Client: My target is heterogeneous nuclear ribonucleoprotein L-like isoform X2 from Dendronephthya gigantea, possibly just one domain, and my binder is a nanobody.

Target: MYSLKKESNPIPNPLHDTPPSRVIHCRAVADGTKETDLIGVLQPFGKITYVALLPKIRQALVEFEDIDSAVALVRFAQGNPIVLLGRQMYVNFSKSQEIKRLLNTKISIPAPRSLKSPNI

Starting design: QVQLQESGGGLVQAGGSLRLSCAASGSISRFNSMGWYRQAPGKQRELVAVISKNAELYADSVKGRFTISRDNAKNTVYLQMDSLRPEDTAVYYCNALRVGGGTEDYWGQGTQVTVSS

Backbone model:
């Protein structure tokens, strides 16, 4: 058995450098993106249980019900751009503690219609 | 550890079909995702398809022509390739990912697919 890696790293966020998580950190989120836009492009990977859109810094946090969905998304994005409102969005695993800390510190970023408990 | 063995490659005329198989030496239900990649001479390896228990996902270049599937009882993942084109010529690699305390990435040795015009 062996592991094969490409000589160059073609993705912005290498899969093996960030521990896998049910929570996805999205970067370069297009200006004007709404929660429904984000869900629309990510829902094909699996059921989403929480979304936190951070428009001022053009980021988002998206929690899948199943880690398998998050893994599939990050793996797929390595070779296929995720495009949202005409702009490539970058995705990688997020730290679970990061989400809980943001929610516990009451970040002034609404999580309106798709809000579900992040403690699953 | 877990080993992946691809089979089903070969020479086929454009418009034809092939079915690739990836047999795992252990249970595939423990992998968080599995997939197929391909690498043509002089090019970088590219994703073809990914499967998890929640989704089957395809690169745009193969969407509608290729189908990924799995059989947990046989510990095997398949890639059905229809309407083959010369640009599909490549070595096809099976991949599996298992997460636990860390990330375990497994690759097969590859199987050659050659599509002649």

How does the nanobody sit?

Consultant: All structures and binding changes here come from computation, not measurement. Numbering is sequential along each chain, with no antibody scheme.

The nanobody covers a largely helical surface. Its N32 in CDR1 and K53 and N54 in CDR2 meet the target's polar patch of D66, D68 and S69. Framework L47 and CDR2's V50, A55 and L57 lie against the target's F45, A72 and F76 region. In CDR3, N95 and D105 engage target R75, while L97 and V99 rest on target V71.

Client: Binder N95 hydrogen-bonds to target R75. What is the binding consequence of N95→Q?

Consultant: Greatly reduced binding is predicted, with no reliable placement of the nanobody. Glutamine keeps the amide but adds a carbon, so reach probably matters. The starting design remains the template, meaning the best design so far, on which each candidate is built.

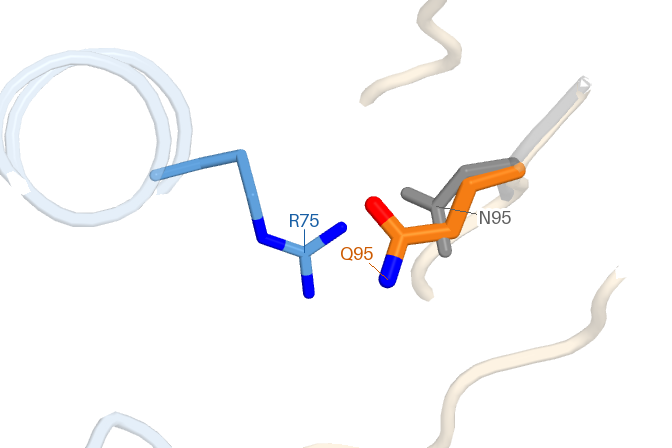
N95→Q overlaid on the earlier pose by target R75, with the old side chain gray, the new one orange and target residues blue. Here and below, any dashes link polar atoms that lie close in one sampled model; the discussion ignores those that don't recur across predictions.

Client: Consider S52→R in CDR2, where serine only grazes target D68 and A72. Does it raise, lower or preserve binding?

Consultant: It lowers predicted binding. Arginine hydrogen-bonds to the target's S69 and F45 backbone and leans on D68, but the nanobody shifts. Despite some new packing elsewhere, binder K53 loses its salt bridges to target D66 and D68, which may outweigh the gains.

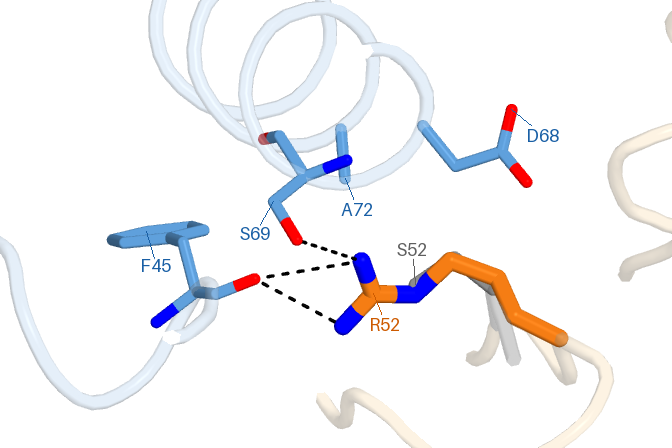
S52→R with target F45, D68, S69 and A72.

Client: Back at N95, the partner of target R75, does N95→E hold on as well as the template?

Consultant: No, it is expected to hold far less well, and no dependable pose emerges. A negative charge near arginine looks attractive, but glutamate is as long as glutamine and may fit just as poorly.

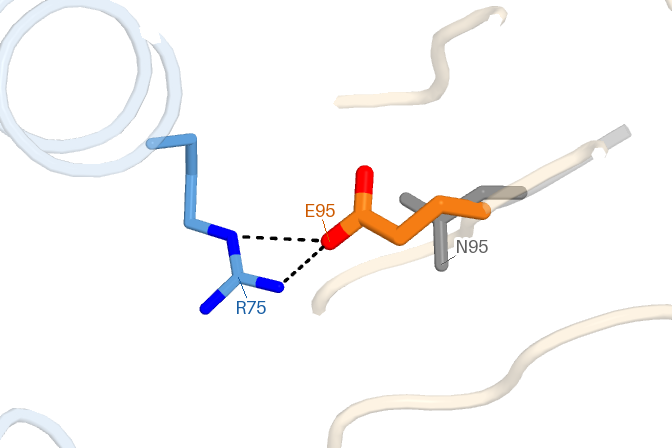
N95→E beside target R75.

Client: What is the expected outcome of S52→L, at that light contact with target D68 and A72?

Consultant: Likely much impaired relative to the template, with the binding arrangement uncertain. Leucine may crowd a partly polar spot without offering arginine's hydrogen bonds.

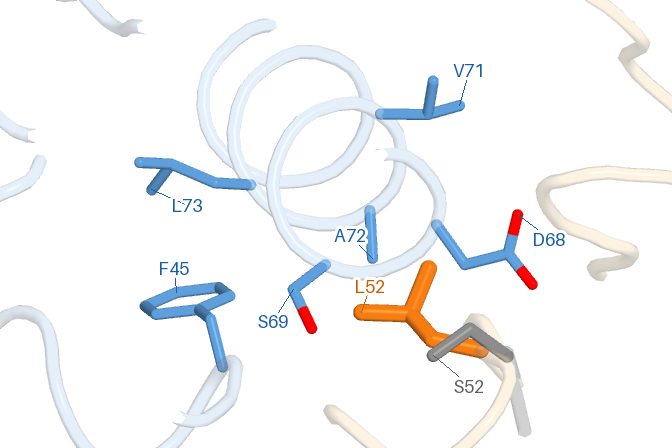
S52→L overlaid on the earlier pose near target D68, S69 and A72.

Client: S33 in CDR1 just brushes target V71. Summarise the effect of S33→G.

Consultant: Sharply reduced binding in the prediction, and no settled pose. So faint a contact hardly explains that, though glycine might loosen the loop.

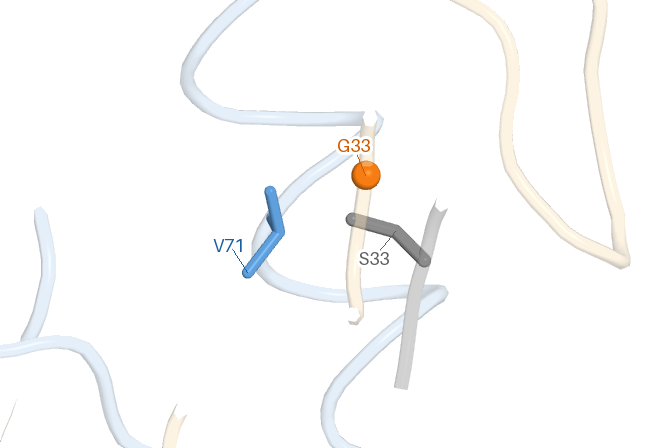
S33→G beside target V71.

Client: Take S33→Y, replacing the same serine near target V71. Does binding rise, fall or hold?

Consultant: It is predicted to fall steeply, leaving no convincing complex. The aromatic ring may be too large for the space.

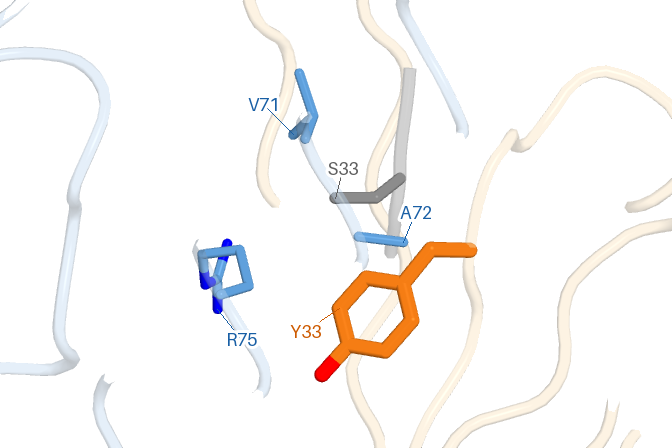
S33→Y with target V71, A72 and R75.

Client: A59 in CDR2 skims target F76 and N80. Does A59→V hold on as well as before?

Consultant: Yes, and the model has it holding better. The pose adjusts and valine packs against target N80, so a little more bulk plausibly closes a gap. This candidate becomes the template.

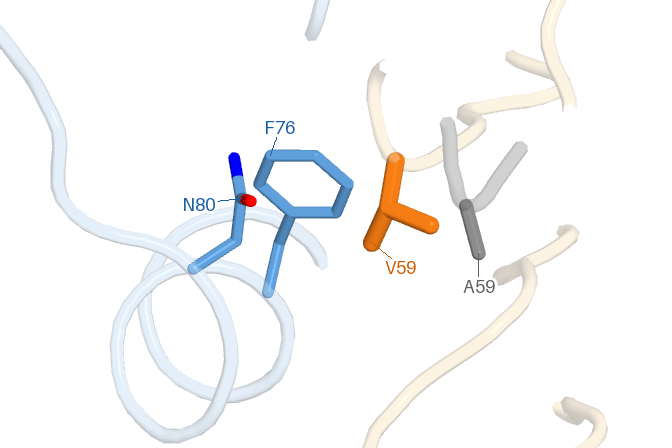
A59→V with target F76 and N80.

Client: Binder N54 hydrogen-bonds to target D66 and S69. What should I expect from N54→S?

Consultant: Binding is expected to be badly impaired, with no clear docking position. Serine can hydrogen-bond, but is probably too short to span both partners as the amide does.

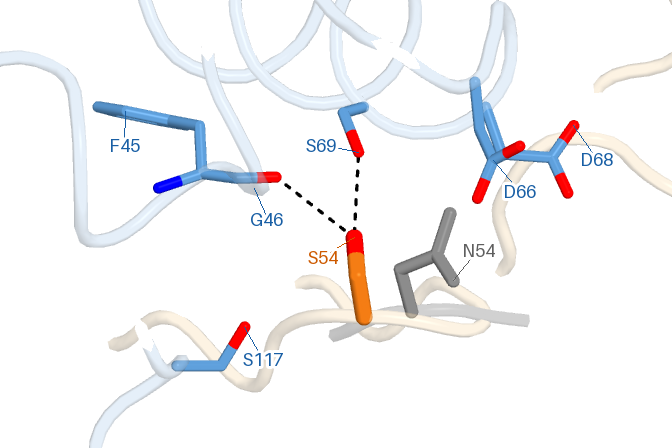
N54→S with target D66, D68 and S69.

Client: Binder N32 hydrogen-bonds to target D68 and rests on V71. What does N32→R do?

Consultant: It greatly reduces predicted binding. Arginine forms a salt bridge with target D68 and lies along I67, D68 and V71, yet the pose moves and binder V99 comes off V71. Accommodating the long side chain may cost more than the charge pair returns.

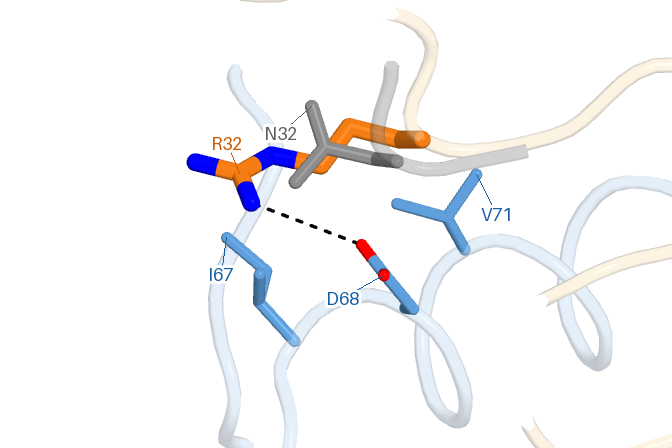
N32→R with target I67, D68 and V71.

Client: Consider D105→R, where the binder's aspartate forms a salt bridge with target R75. Which way does binding go, if either?

Consultant: Far down, by prediction, and the pose is unresolved. The likely cause is that an attractive pair becomes two neighbouring positive charges.

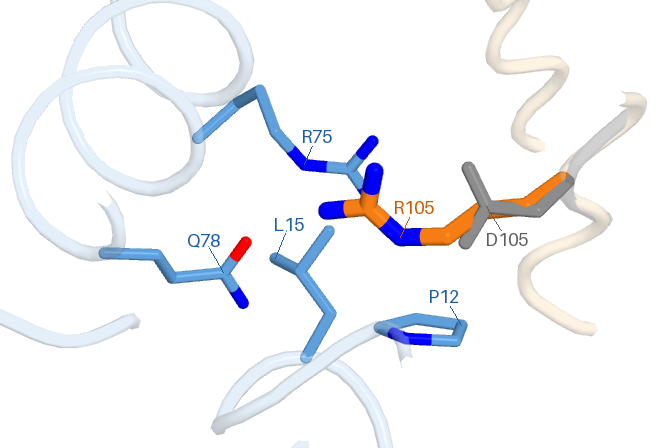
D105→R overlaid on the earlier pose near target P12, L15, R75 and Q78.

Client: With S52→G, removing the side chain that grazes target D68 and A72, does the nanobody hold on as well?

Consultant: No, its computed hold is far weaker, without a trustworthy placement. Since both larger and smaller residues fare worse, serine may support the loop's shape in a way its sparse target contacts don't reveal.

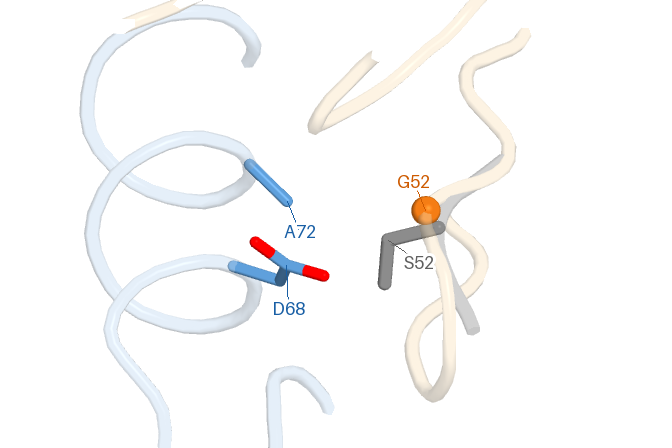
S52→G overlaid on the earlier pose near target D68 and A72.

Client: Binder L57 lies against target F45 and F76. What is the outlook for L57→V?

Consultant: Binding is expected to improve on the template. Valine keeps both aromatic contacts, and the nanobody resettles, bringing its S33 against target A72 and its V50 and V59 against target F76. The shorter side chain may let the surfaces sit closer. The template now carries V57 and V59.

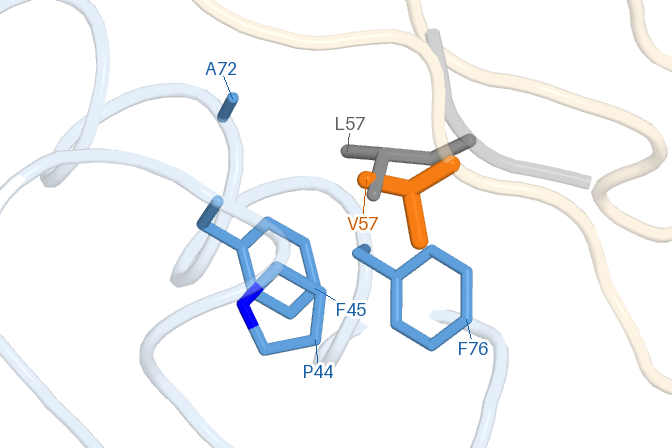
L57→V with target P44, F45, A72 and F76.

Client: Binder N54 now packs against target D66 besides hydrogen-bonding to it and S69. Sum up N54→I.

Consultant: Much weaker predicted binding, with no well-defined complex. Isoleucine is similar in size but its side chain cannot hydrogen-bond. Together with the serine candidate, this suggests that both polarity and reach matter.

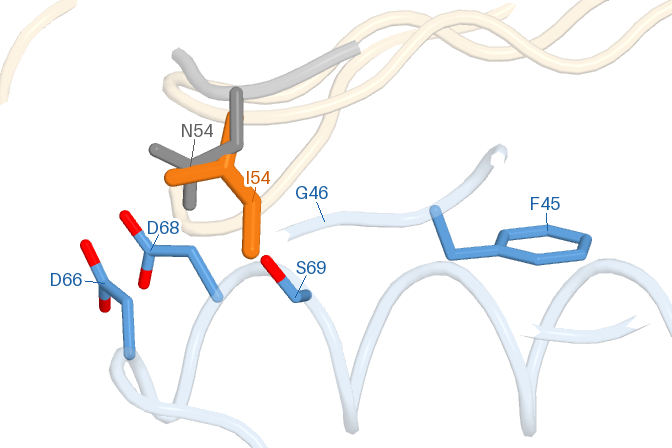
N54→I overlaid on the earlier pose near target D66, D68 and S69.

Client: Does V57→F, at the contact with target F45 and F76, raise, lower or preserve binding?

Consultant: It lowers it severely in the model, and no credible pose remains. Aromatic rings can stack, but valine outperforming both leucine and phenylalanine suggests there is little room here.

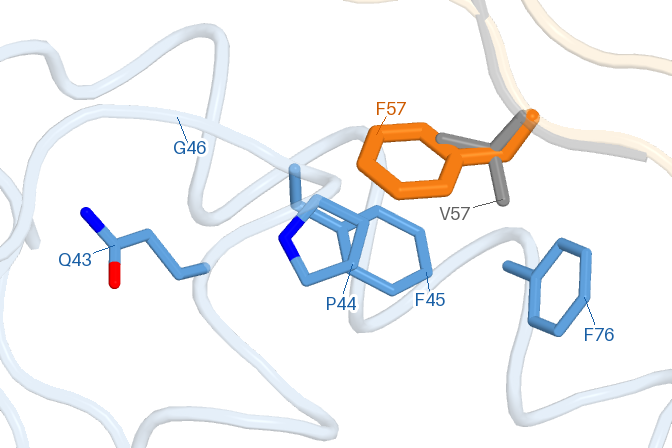
V57→F overlaid on the earlier pose near target P44, F45 and F76.

Client: In this template, S33 sits against target A72. Does S33→L keep the same hold?

Consultant: Yes, and it is predicted to hold better. Leucine spans target V71, A72 and R75, although binder N32 gives up packing with V71, and binder V50 with A72 and F76. It seems to fill a space that glycine leaves empty and tyrosine overfills, though those mutations belong to an earlier template. L33 joins V57 and V59 in the template.

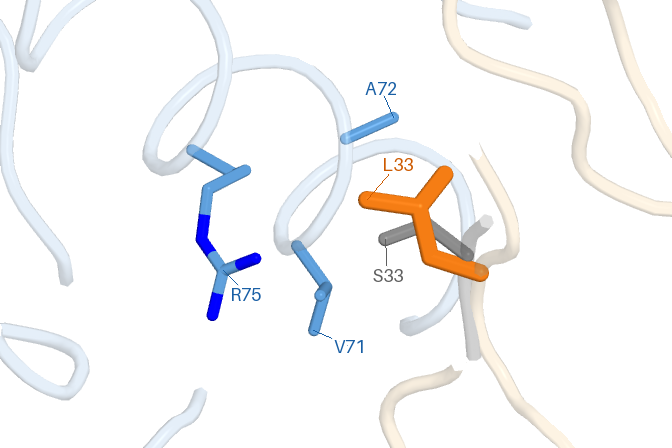
S33→L with target V71, A72 and R75.

Client: Binder V99 nestles against target P20 and V71. What is the expected result of V99→N?

Consultant: Likely heavily impaired, and the nanobody cannot be placed with confidence. A polar amide is presumably a poor match for these nonpolar partners.

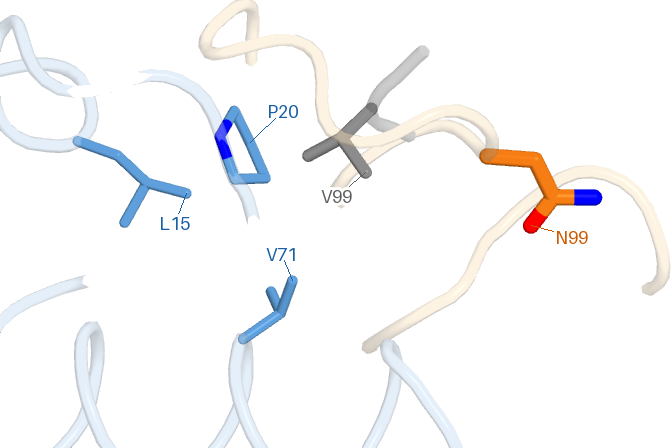
V99→N overlaid on the earlier pose near target L15, P20 and V71.

Client: Binder K53 forms salt bridges with target D66 and D68. What is the consequence of K53→N?

Consultant: Essentially unaltered predicted binding. The pose shifts and asparagine hydrogen-bonds to target D68, so a neutral polar contact can apparently stand in for the charge. That also suggests lost salt bridges alone don't explain S52→R. The template keeps K53.

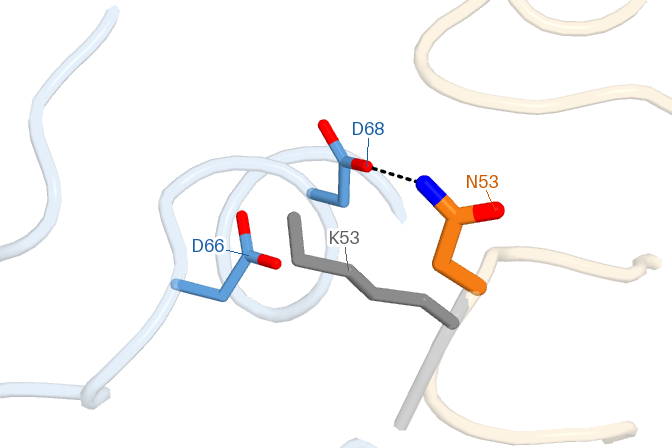
K53→N with target D66 and D68.

Client: Consider L33→N, where leucine covers target V71, A72 and R75. Is binding raised, lowered or preserved?

Consultant: Lowered, according to the prediction. Asparagine hydrogen-bonds to the backbone of target D68 and A72 and still touches A72, but the nanobody moves and its N95 loses the hydrogen bond to target R75. The new bonds probably don't repay that loss and the narrower packing. L33 stays.

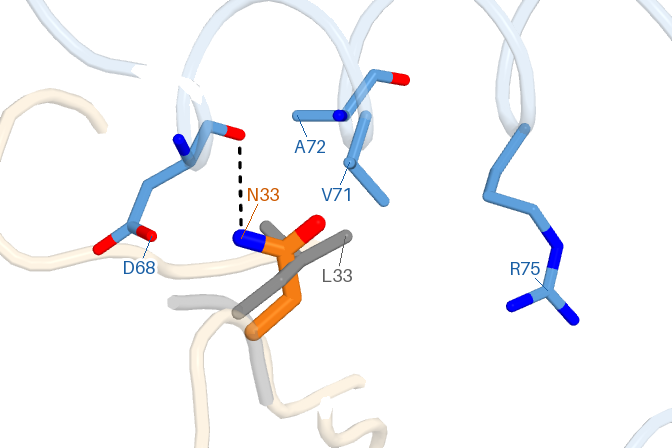
L33→N with target D68, V71, A72 and R75.

Client: Which design comes out best overall?

Consultant: The one combining S33→L, L57→V and A59→V. It is predicted to bind far better than the start, with a confidently modelled interface.

Final design: QVQLQESGGGLVQAGGSLRLSCAASGSISRFNLMGWYRQAPGKQRELVAVISKNAEVYVDSVKGRFTISRDNAKNTVYLQMDSLRPEDTAVYYCNALRVGGGTEDYWGQGTQVTVSS

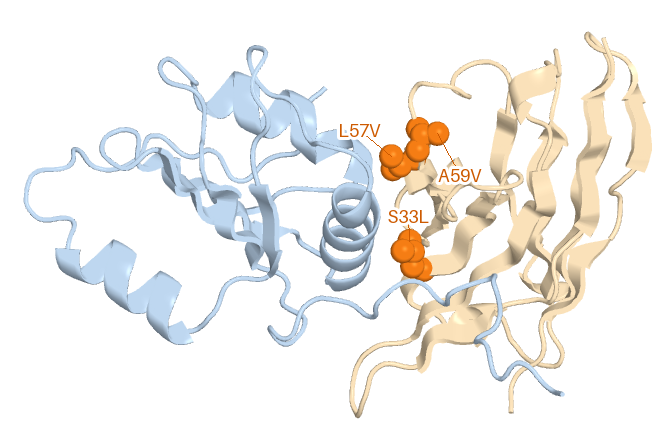
The final complex, with the target pale blue, the binder pale orange and the mutated side chains L33, V57 and V59 as orange spheres.

Client: What does this target want from a binder?

Consultant: The predictions favor carefully sized aliphatic side chains on its nonpolar surface. That means leucine at binder position 33 over target V71, A72 and R75, valine at 57 against F45 and F76, valine at 59 against F76, and valine at 99 against P20 and V71. Binder L47, A55, L97 and W107 extend the packing to target F76, F45, L15 and I11, respectively.

They also favor keeping the polar anchors. Binder N32 pairs with target D68, and binder N54 with target D66 and S69, while target R75 is held by binder N95, D105 and framework Y37. Binder position 53 accepts lysine or asparagine, and 52 does best as serine despite its slight contact.

On the binder, they argue against aromatic rings at 33 or 57, glycine at 33 or 52, longer side chains at 32, 52 or 95, losing the amide at 54, asparagine at 33 or 99, and a positive charge at 105.